Interviewer: The target is YvbK, a bacterial N-acetyltransferase, and the binder is a 78-residue minibinder.

The target sequence: MSIQKATLHELESLTELFDLYRVFYEQASDPGRASEFLRERLTNGESVVFMAFDEGNPIGFVQLYPSFSSVSMMRSWVLNDLFVRESARKKGFGEELLNAAISFARETGAKGVSLETGKDNVNAQKLYEKIGFVRESNHFYYFTI

The starting binder: RRNTIPAEQLEGLSDPAVAEVATERYARLYPDLRDDILAALARARVTRYPDHLIARGPDAALVIRREGDRYELDFAMR

This is the structural model for those sequences.
């Protein structure tokens, strides 16, 4: 079991994981677009990705997007994606990826890490609460362009 | 590890039948997860794309992509 920060060297294996992640969220499989999206985020410093490996095999990732708290005048991070392959489930990889993301955020001096999860995703909610995430009461609003 | 099935074995099958056969093939390759995989895709919704088929359950998906004379299988579960 190893966790590492991804670079463009890992783009091919990260793309495979990210494409599967997108399929889970009702998208067609599109490795070409997935690769282009990830390359742009990494090249431009617009995301930070940690990958989990089991015996050298890529089995999961977490992606953070940079953010800020204006009131606190501090860096913040959005944990936007967390994914672990079924063959690696129940082996603690999800917790290890979360710990890596939190440790990274701490090292940057960030105020904290935020995330959103579906109301029905009870397993993810249990994991986040176990780690120490606290459910917020704010309303979330979205406007489609 | 060979998460594949010969294309000829799926010839003439409807999309739901392809998904069922592919799910059983994938589940057989991962005996520790077999029952979880079968349960997750038991009532899967099947979507056809030009170059792949996806079987989706509430907590899982199986991507079935044609590669030459075989189909490759990839599975994700929440």
């Amino acid at each position: 079991m190893s966790i590492q920060k991804a670079t463009l060297h890992e783009l091919e294996s990260l793309t495979e994981l990210f494409d599967l992640y997108r399929v889970f969220y009702e998208q067609a499989s599109d490795p070409g677009r997935a690769s282009e999206f990830l390359r742009e985020r990494l090249t431009n410093g617009e995301s930070v990705v940690f990958m989990a490996f089991d015996e050298g095999n890529p089995i999961g990732f977490v992606q953070l997007y940079p953010s800020f708290s204006s009131v606190s005048m501090m860096r913040s991070w959005v944990l936007n994606d967390l994914f672990v392959r079924e063959s690696a489930r129940k082996k603690g990889f999800g917790e290890e990826l979360l710990n890596a993301a939190i440790s990274f955020a701490r090292e940057t001096g960030a105020k904290g890490v935020s995330l959103e999860t579906g109301k029905d995703n009870v397993n993810a909610q249990k994991l986040y609460e176990k780690i120490g995430f606290v459910r917020e009461s704010n309303h979330f609003y979205y406007f489609t362009i | 590890r060979r998460n594949t099935i010969p294309a000829e074995q799926l010839e003439g099958l409807s999309d739901p039948a392809v998904a069922e056969v592919a799910t059983e093939r994938y589940a057989r390759l991962y005996p520790d997860l077999r029952d979880d995989i079968l349960a997750a895709l038991a009532r899967a919704r099947v979507t056809r794309y030009p170059d792949h088929l996806i079987a989706r359950g509430p907590d899982a998906a199986l991507v079935i992509r044609r590669e030459g004379d075989r189909y490759e299988l990839d599975f994700a579960m929440r």

Which part of the target are we looking at?

Designer: A helical stretch bearing E16, L20, V23 and F24, the loop from E26 to D30 with P31 just beyond, and a separate segment from F83 to R89. Every structure and outcome here comes from computation, so any statement about binding is a prediction. The starting binder has no reliable placement on the target, and it is our first reference.

Interviewer: Mutations are numbered on the binder. What do R45N and R56H do?

Designer: The modelled interface deteriorates. Strands 2 and 3 each lose an arginine, but neither design docks convincingly, so there are no contacts to explain it.

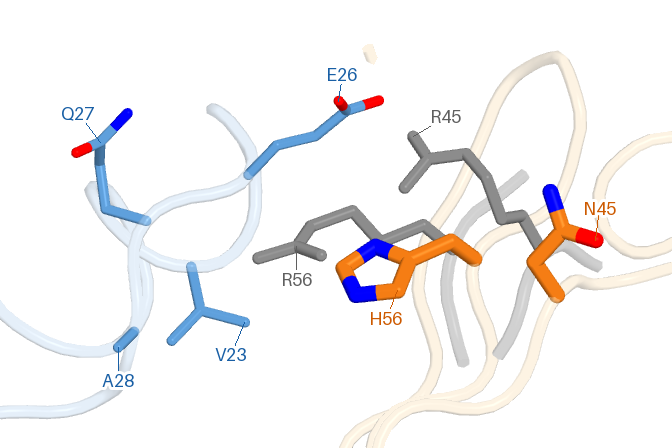
R45N and R56H near target V23, E26, Q27 and A28, with old side chains gray, new ones orange and target residues blue. In every panel, a dashed line is a polar contact in that particular model; the text counts only contacts that most of the models share.

Interviewer: And A61M with R65K, both on strand 4?

Designer: That ranks lower. One side chain grows and the other keeps its charge, while the binder's placement stays uncertain.

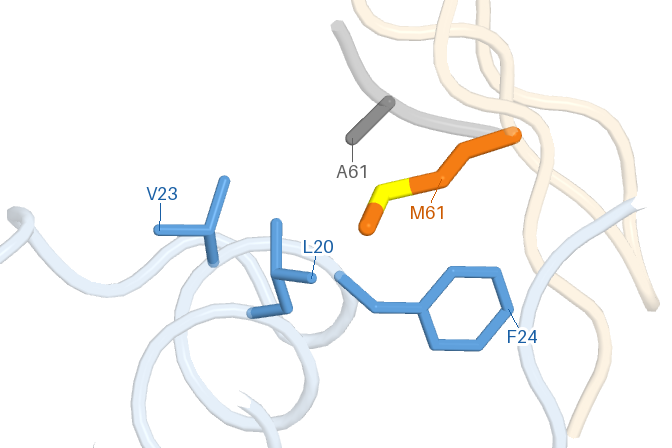
A61M beside target L20, V23 and F24.

Interviewer: What about Y30F, R45L, D74K and A76G?

Designer: The predicted effect is negative. The changes span a loop and strands 2 and 5, and without a dependable pose I cannot single one out.

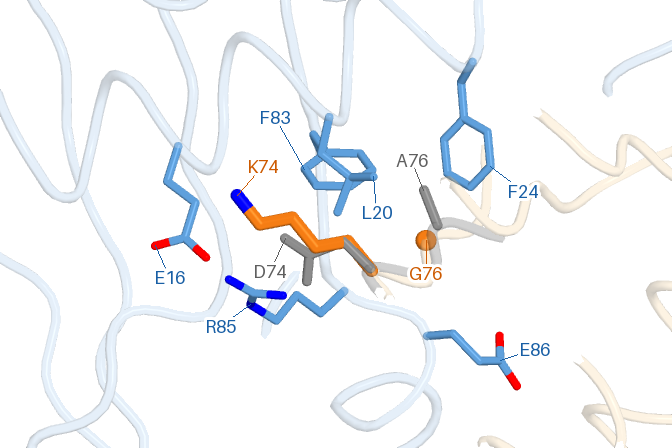
A76G and D74K with target E16, L20, F24, F83, R85 and E86.

Interviewer: H52S on strand 3 and M77P on strand 5?

Designer: They are expected to hurt. Proline lacks a backbone NH and generally suits strands poorly, though no trustworthy pose confirms that as the cause.

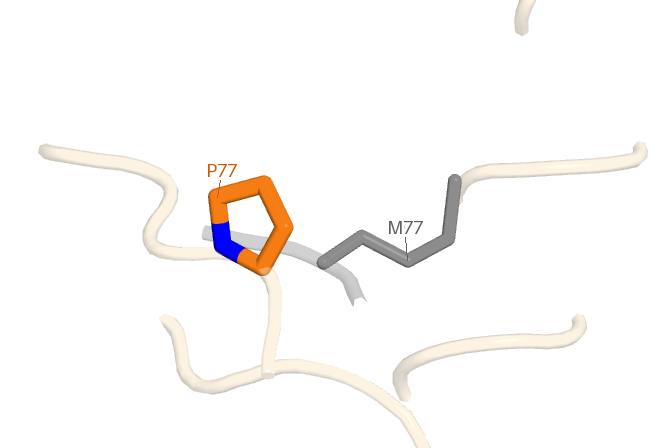
M77P, with the old binder overlaid on the new pose and no target residue close enough to draw.

Interviewer: How do Q9E and D74L fare?

Designer: The modelled interface improves, and this becomes the reference. The binder now has a defined pose, with L74 on strand 5 resting against target E16 and L20. Plausibly, leucine suits that partly greasy spot, whereas aspartate would be repelled by E16. E9, in a loop, makes no consistent contact, but the two mutations are not separated.

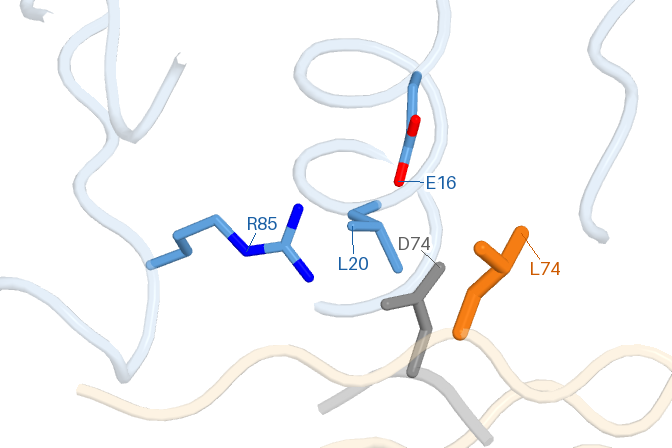
D74L with target E16, L20 and R85.

Interviewer: From there, what happens with R1D, R56L, R65F and R78I?

Designer: The modelled interaction gets much weaker, and the pose becomes unreliable. In the reference, R56 forms a salt bridge with target E26 and hydrogen bonds to the backbone of V23 and Q27. R65 hydrogen bonds to target S29, R78 lies against F24, and R1 has no lasting partner. Hydrophobic side chains cannot supply those polar bonds, which likely matters.

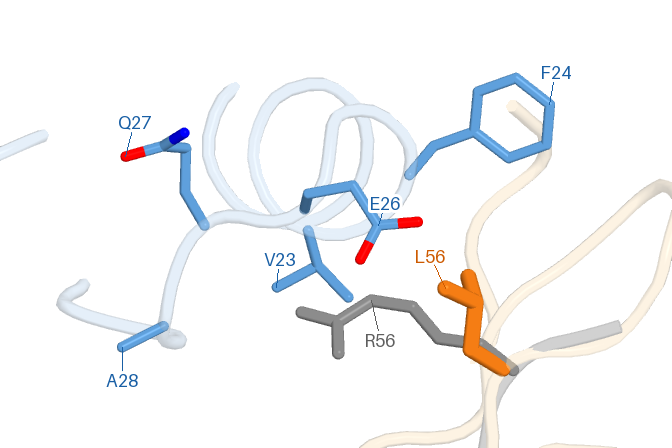
R56L overlaid on the reference pose, with target V23, F24, E26, Q27 and A28.

Interviewer: The next step has L33K, R65Y, L74V and R78K.

Designer: It ranks far lower, with no settled pose. L33, on helix 2, only grazes target E86 and S87. The likelier costs are that tyrosine cannot mimic R65 at target S29, and that valine has less reach toward E16 and L20. R78's contact with target F24 is also at stake.

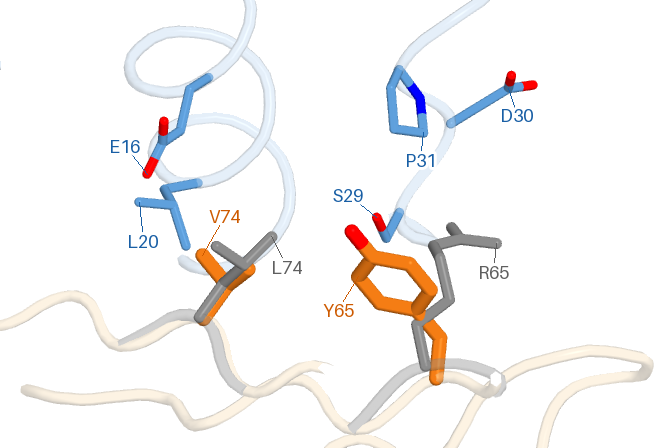
R65Y and L74V overlaid on the reference pose, with target E16, L20, S29, D30 and P31.

Interviewer: What of R1K, Y49F, H52L and A76V?

Designer: The predicted effect is strongly negative, and the docking turns uncertain. Y49 on strand 2 and H52 both lean on target A28, and H52 hydrogen bonds to the S29 backbone, which a leucine side chain cannot do. A76 sits against target L20 and F83, where valine may be too bulky.

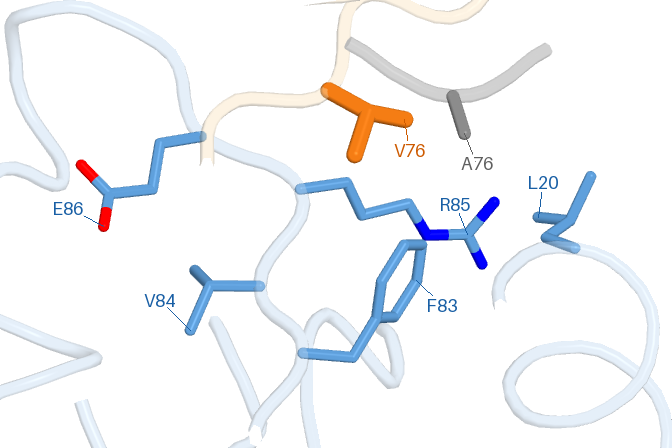
A76V with target L20, F83, V84, R85 and E86.

Interviewer: And L33Q, R56Y, A76N and M77N?

Designer: The modelled interface deteriorates sharply, leaving no credible pose. Tyrosine cannot form R56's salt bridge with target E26. Polar asparagines also replace A76, at the hydrophobic patch, and M77, which lies along target E86. Any of these could contribute.

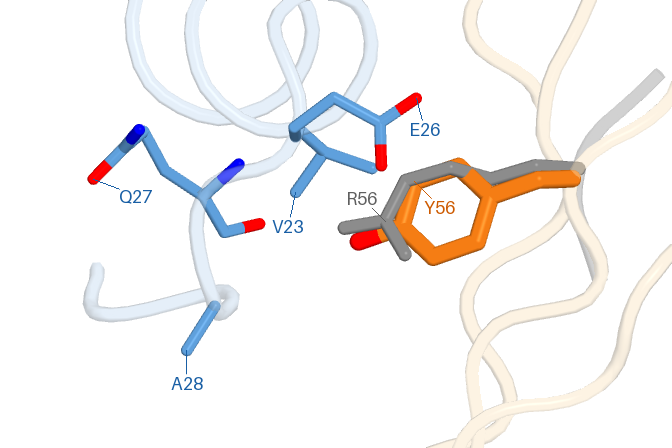
R56Y overlaid on the reference pose, with target V23, E26, Q27 and A28.

Interviewer: What does R45A with V63I give?

Designer: A weaker modelled interaction, though the pose survives. I63 touches target V23 and S29 just as valine does. Alanine loses R45's salt bridge with target E26, and R56's bridge to that glutamate disappears too. I infer that the lost charge pairing is the main cost.

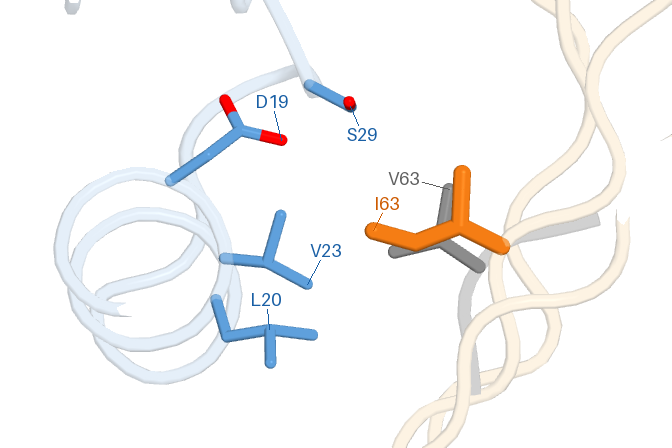
V63I with target D19, L20, V23 and S29.

Interviewer: How about R45S, H52Y, A60G and M77W?

Designer: This ranks lower, and its placement is doubtful. Serine gives up the charge facing target E26, while larger rings replace H52 at S29 and M77 at E86. A60 only brushes target F24, so glycine removes little direct contact.

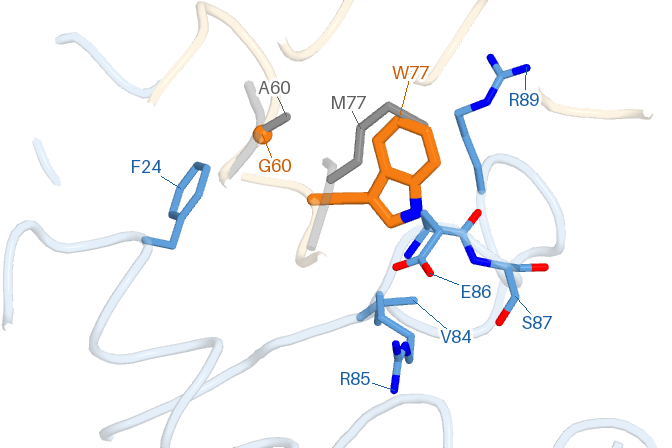
M77W and A60G overlaid on the reference pose, with target F24, V84, R85, E86, S87 and R89.

Interviewer: R56H together with V63T?

Designer: The pair is expected to hurt, and no firm pose emerges. Histidine is shorter than arginine and mostly neutral, so probably a poor partner for target E26. Threonine keeps valine's shape but brings a hydroxyl to the contact with target V23.

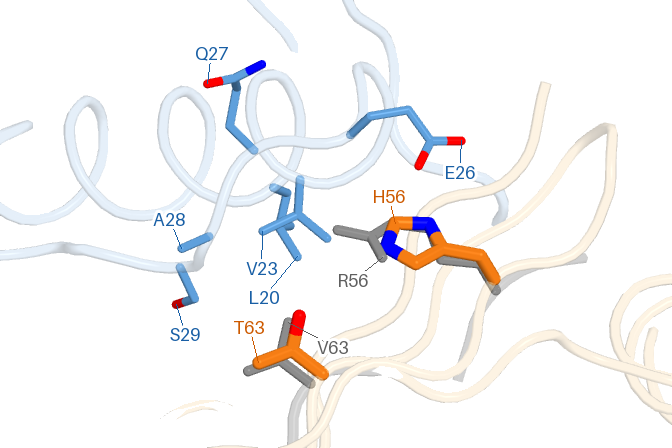
R56H and V63T with target L20, V23, E26, Q27, A28 and S29.

Interviewer: And R56D with F75Y?

Designer: The modelled interaction weakens greatly, and the pose is lost. Aspartate would put a negative charge beside target E26. F75 touches target E86 and makes a backbone hydrogen bond with R85, both of which tyrosine could in principle keep, so I suspect position 56 more.

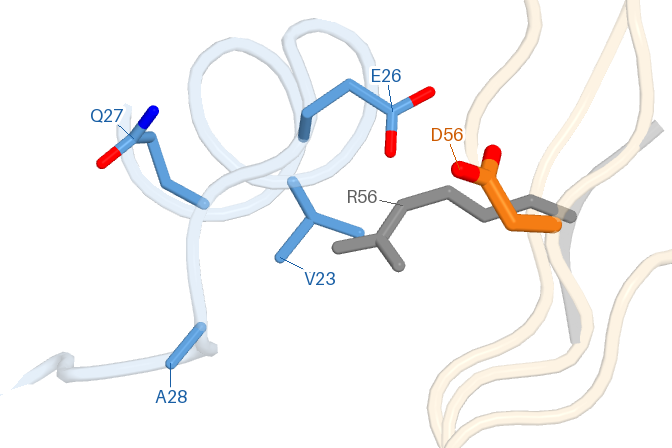
R56D overlaid on the reference pose, with target V23, E26, Q27 and A28.

Interviewer: What comes of L33I and A61K?

Designer: A large negative predicted effect, with no reliable docking. Both original residues make only glancing contacts, L33 with target E86 and S87, and A61 with V23, so lost contacts explain little. A long, charged lysine may simply not fit against that hydrophobic stretch of helix.

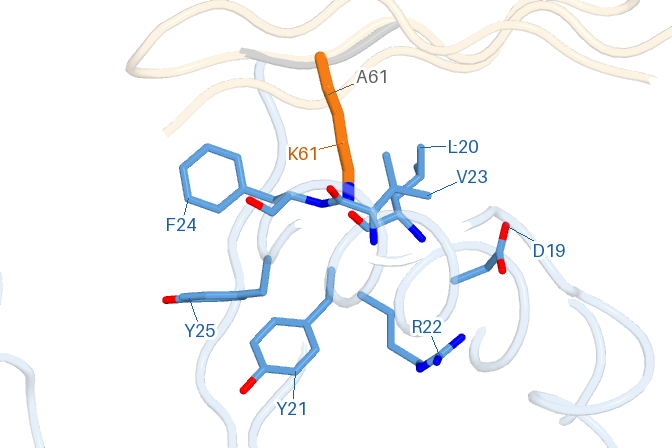
A61K overlaid on the reference pose, with target D19 through Y25.

Interviewer: Now H52Y, R56K, A76L and R78K?

Designer: They rank far lower, and the binder's position is unresolved. The lysines preserve charge but lack arginine's flat, multi-donor guanidinium group. Leucine may crowd target L20 and F83, and tyrosine may disturb the bond to S29. The blame cannot be divided.

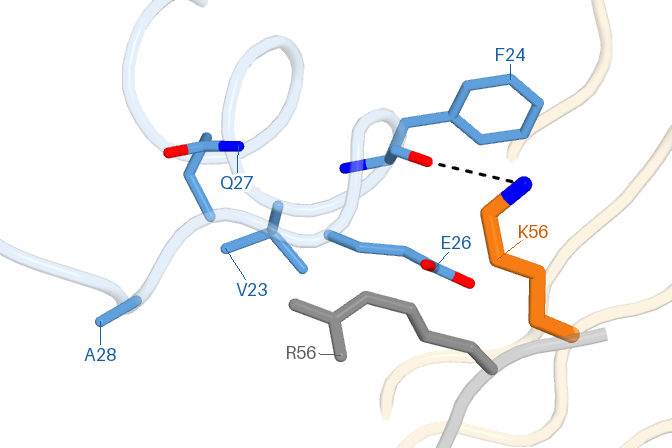
R56K with target V23, F24, E26, Q27 and A28.

Interviewer: What about the loop mutations Y30D and P58E?

Designer: The modelled interface improves greatly, so both enter the reference. The contacts hardly explain it. Neither original residue consistently touches the target, nor does E58, and the binder's D30 lands near the like charge of target E86. Elsewhere, A61 now packs against target F24, perhaps reflecting a subtle reseating.

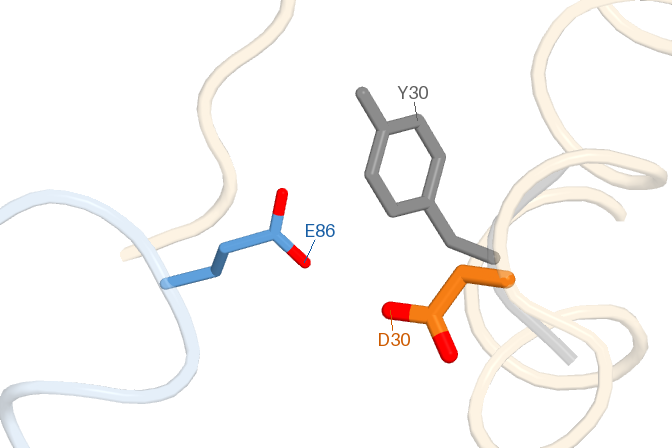
Y30D near target E86.

Interviewer: On that design, what do R56K and R65Q do?

Designer: They are expected to hurt badly, and the pose is no longer dependable. These arginines hold the target loop from either end, R56 around E26 and Q27, and R65 at S29 and now P31. With lysine still positive, the result suggests that reach and hydrogen bond geometry matter in at least one of these positions.

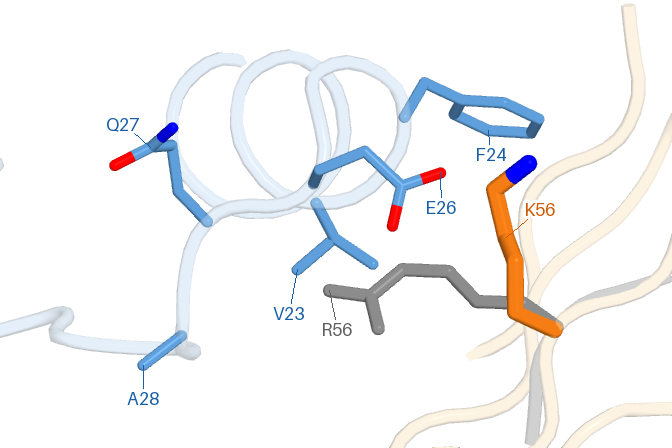
R56K overlaid on the reference pose, with target V23, F24, E26, Q27 and A28.

Interviewer: And D32E, L53V, D59N and E67D?

Designer: The modelled interaction gets stronger, and all four carry forward. E32, on helix 2, now grazes target R89, and the binder's D30 gains a salt bridge with that arginine, a plausible source of the improvement. N59 skims target F24 as aspartate does, while positions 53 and 67 remain without steady partners. No single mutation can take the credit.

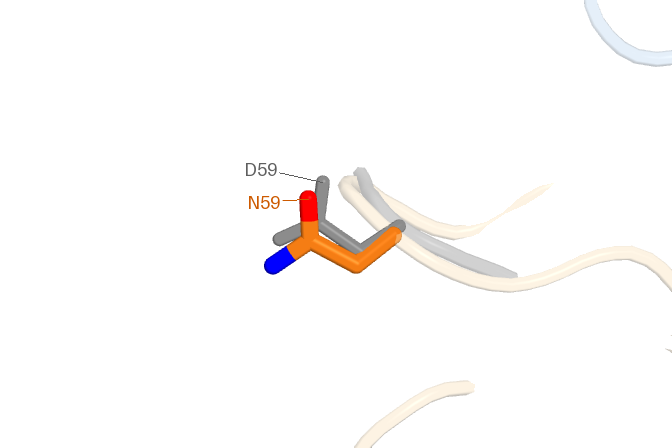
D59N, with no target residue close enough to draw.

Interviewer: What happens with D30N, R45W, R65S and R78K?

Designer: The modelled interface deteriorates severely, with no convincing pose. Asparagine and tryptophan remove the charges paired with target R89 and E26. Serine is probably too short to span S29 and P31, and lysine alters the contact with target F24.

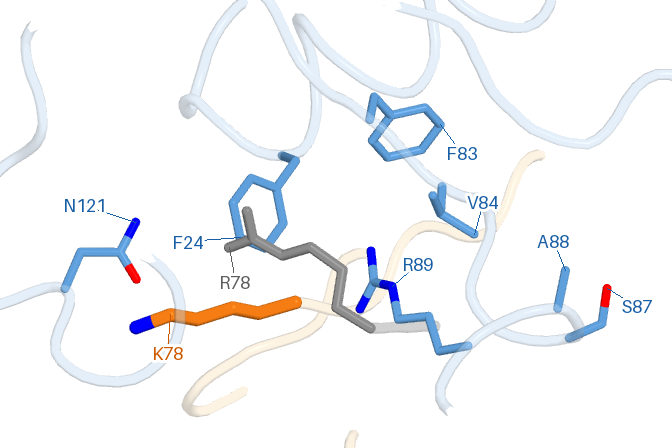
R78K with target F24, F83, V84, S87, A88, R89 and N121.

Interviewer: Which design ranks highest overall?

Designer: The one carrying Q9E, Y30D, D32E, L53V, P58E, D59N, E67D and D74L. It ranks far above the start and has a confidently predicted interface.

Its sequence: RRNTIPAEELEGLSDPAVAEVATERYARLDPELRDDILAALARARVTRYPDHVIARGENAALVIRRDGDRYELLFAMR

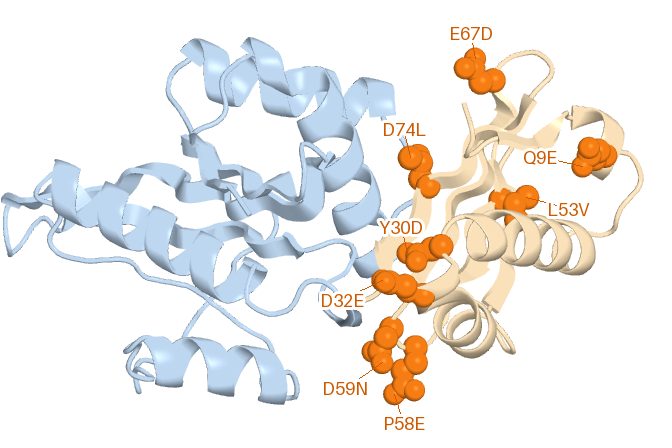
The whole final complex, with the target pale blue, the binder pale orange and side chains that differ from the start as orange spheres.

Interviewer: So what does this target want from a binder?

Designer: The predictions favor polar partners for its loop: binder R45 and R56 at E26, and H52 and R65 at S29, with Y49 and I54 covering A28. Against the target helix they favor nonpolar side chains, namely L74 at E16, V63 at V23, and small alanines at 61 and 76 by F24 and L20. Binder R78 also rests on F24. The backbones of binder F75 and M77 hydrogen bond to the target's R85 to S87 segment, and target R89 takes an acidic D30, with L33 alongside.

They argue against replacing R56 or R65, even with lysine, removing the charges that face target E26, and adding bulk or charge at binder positions 61 and 76. Since every step combines mutations, each of these preferences is an inference.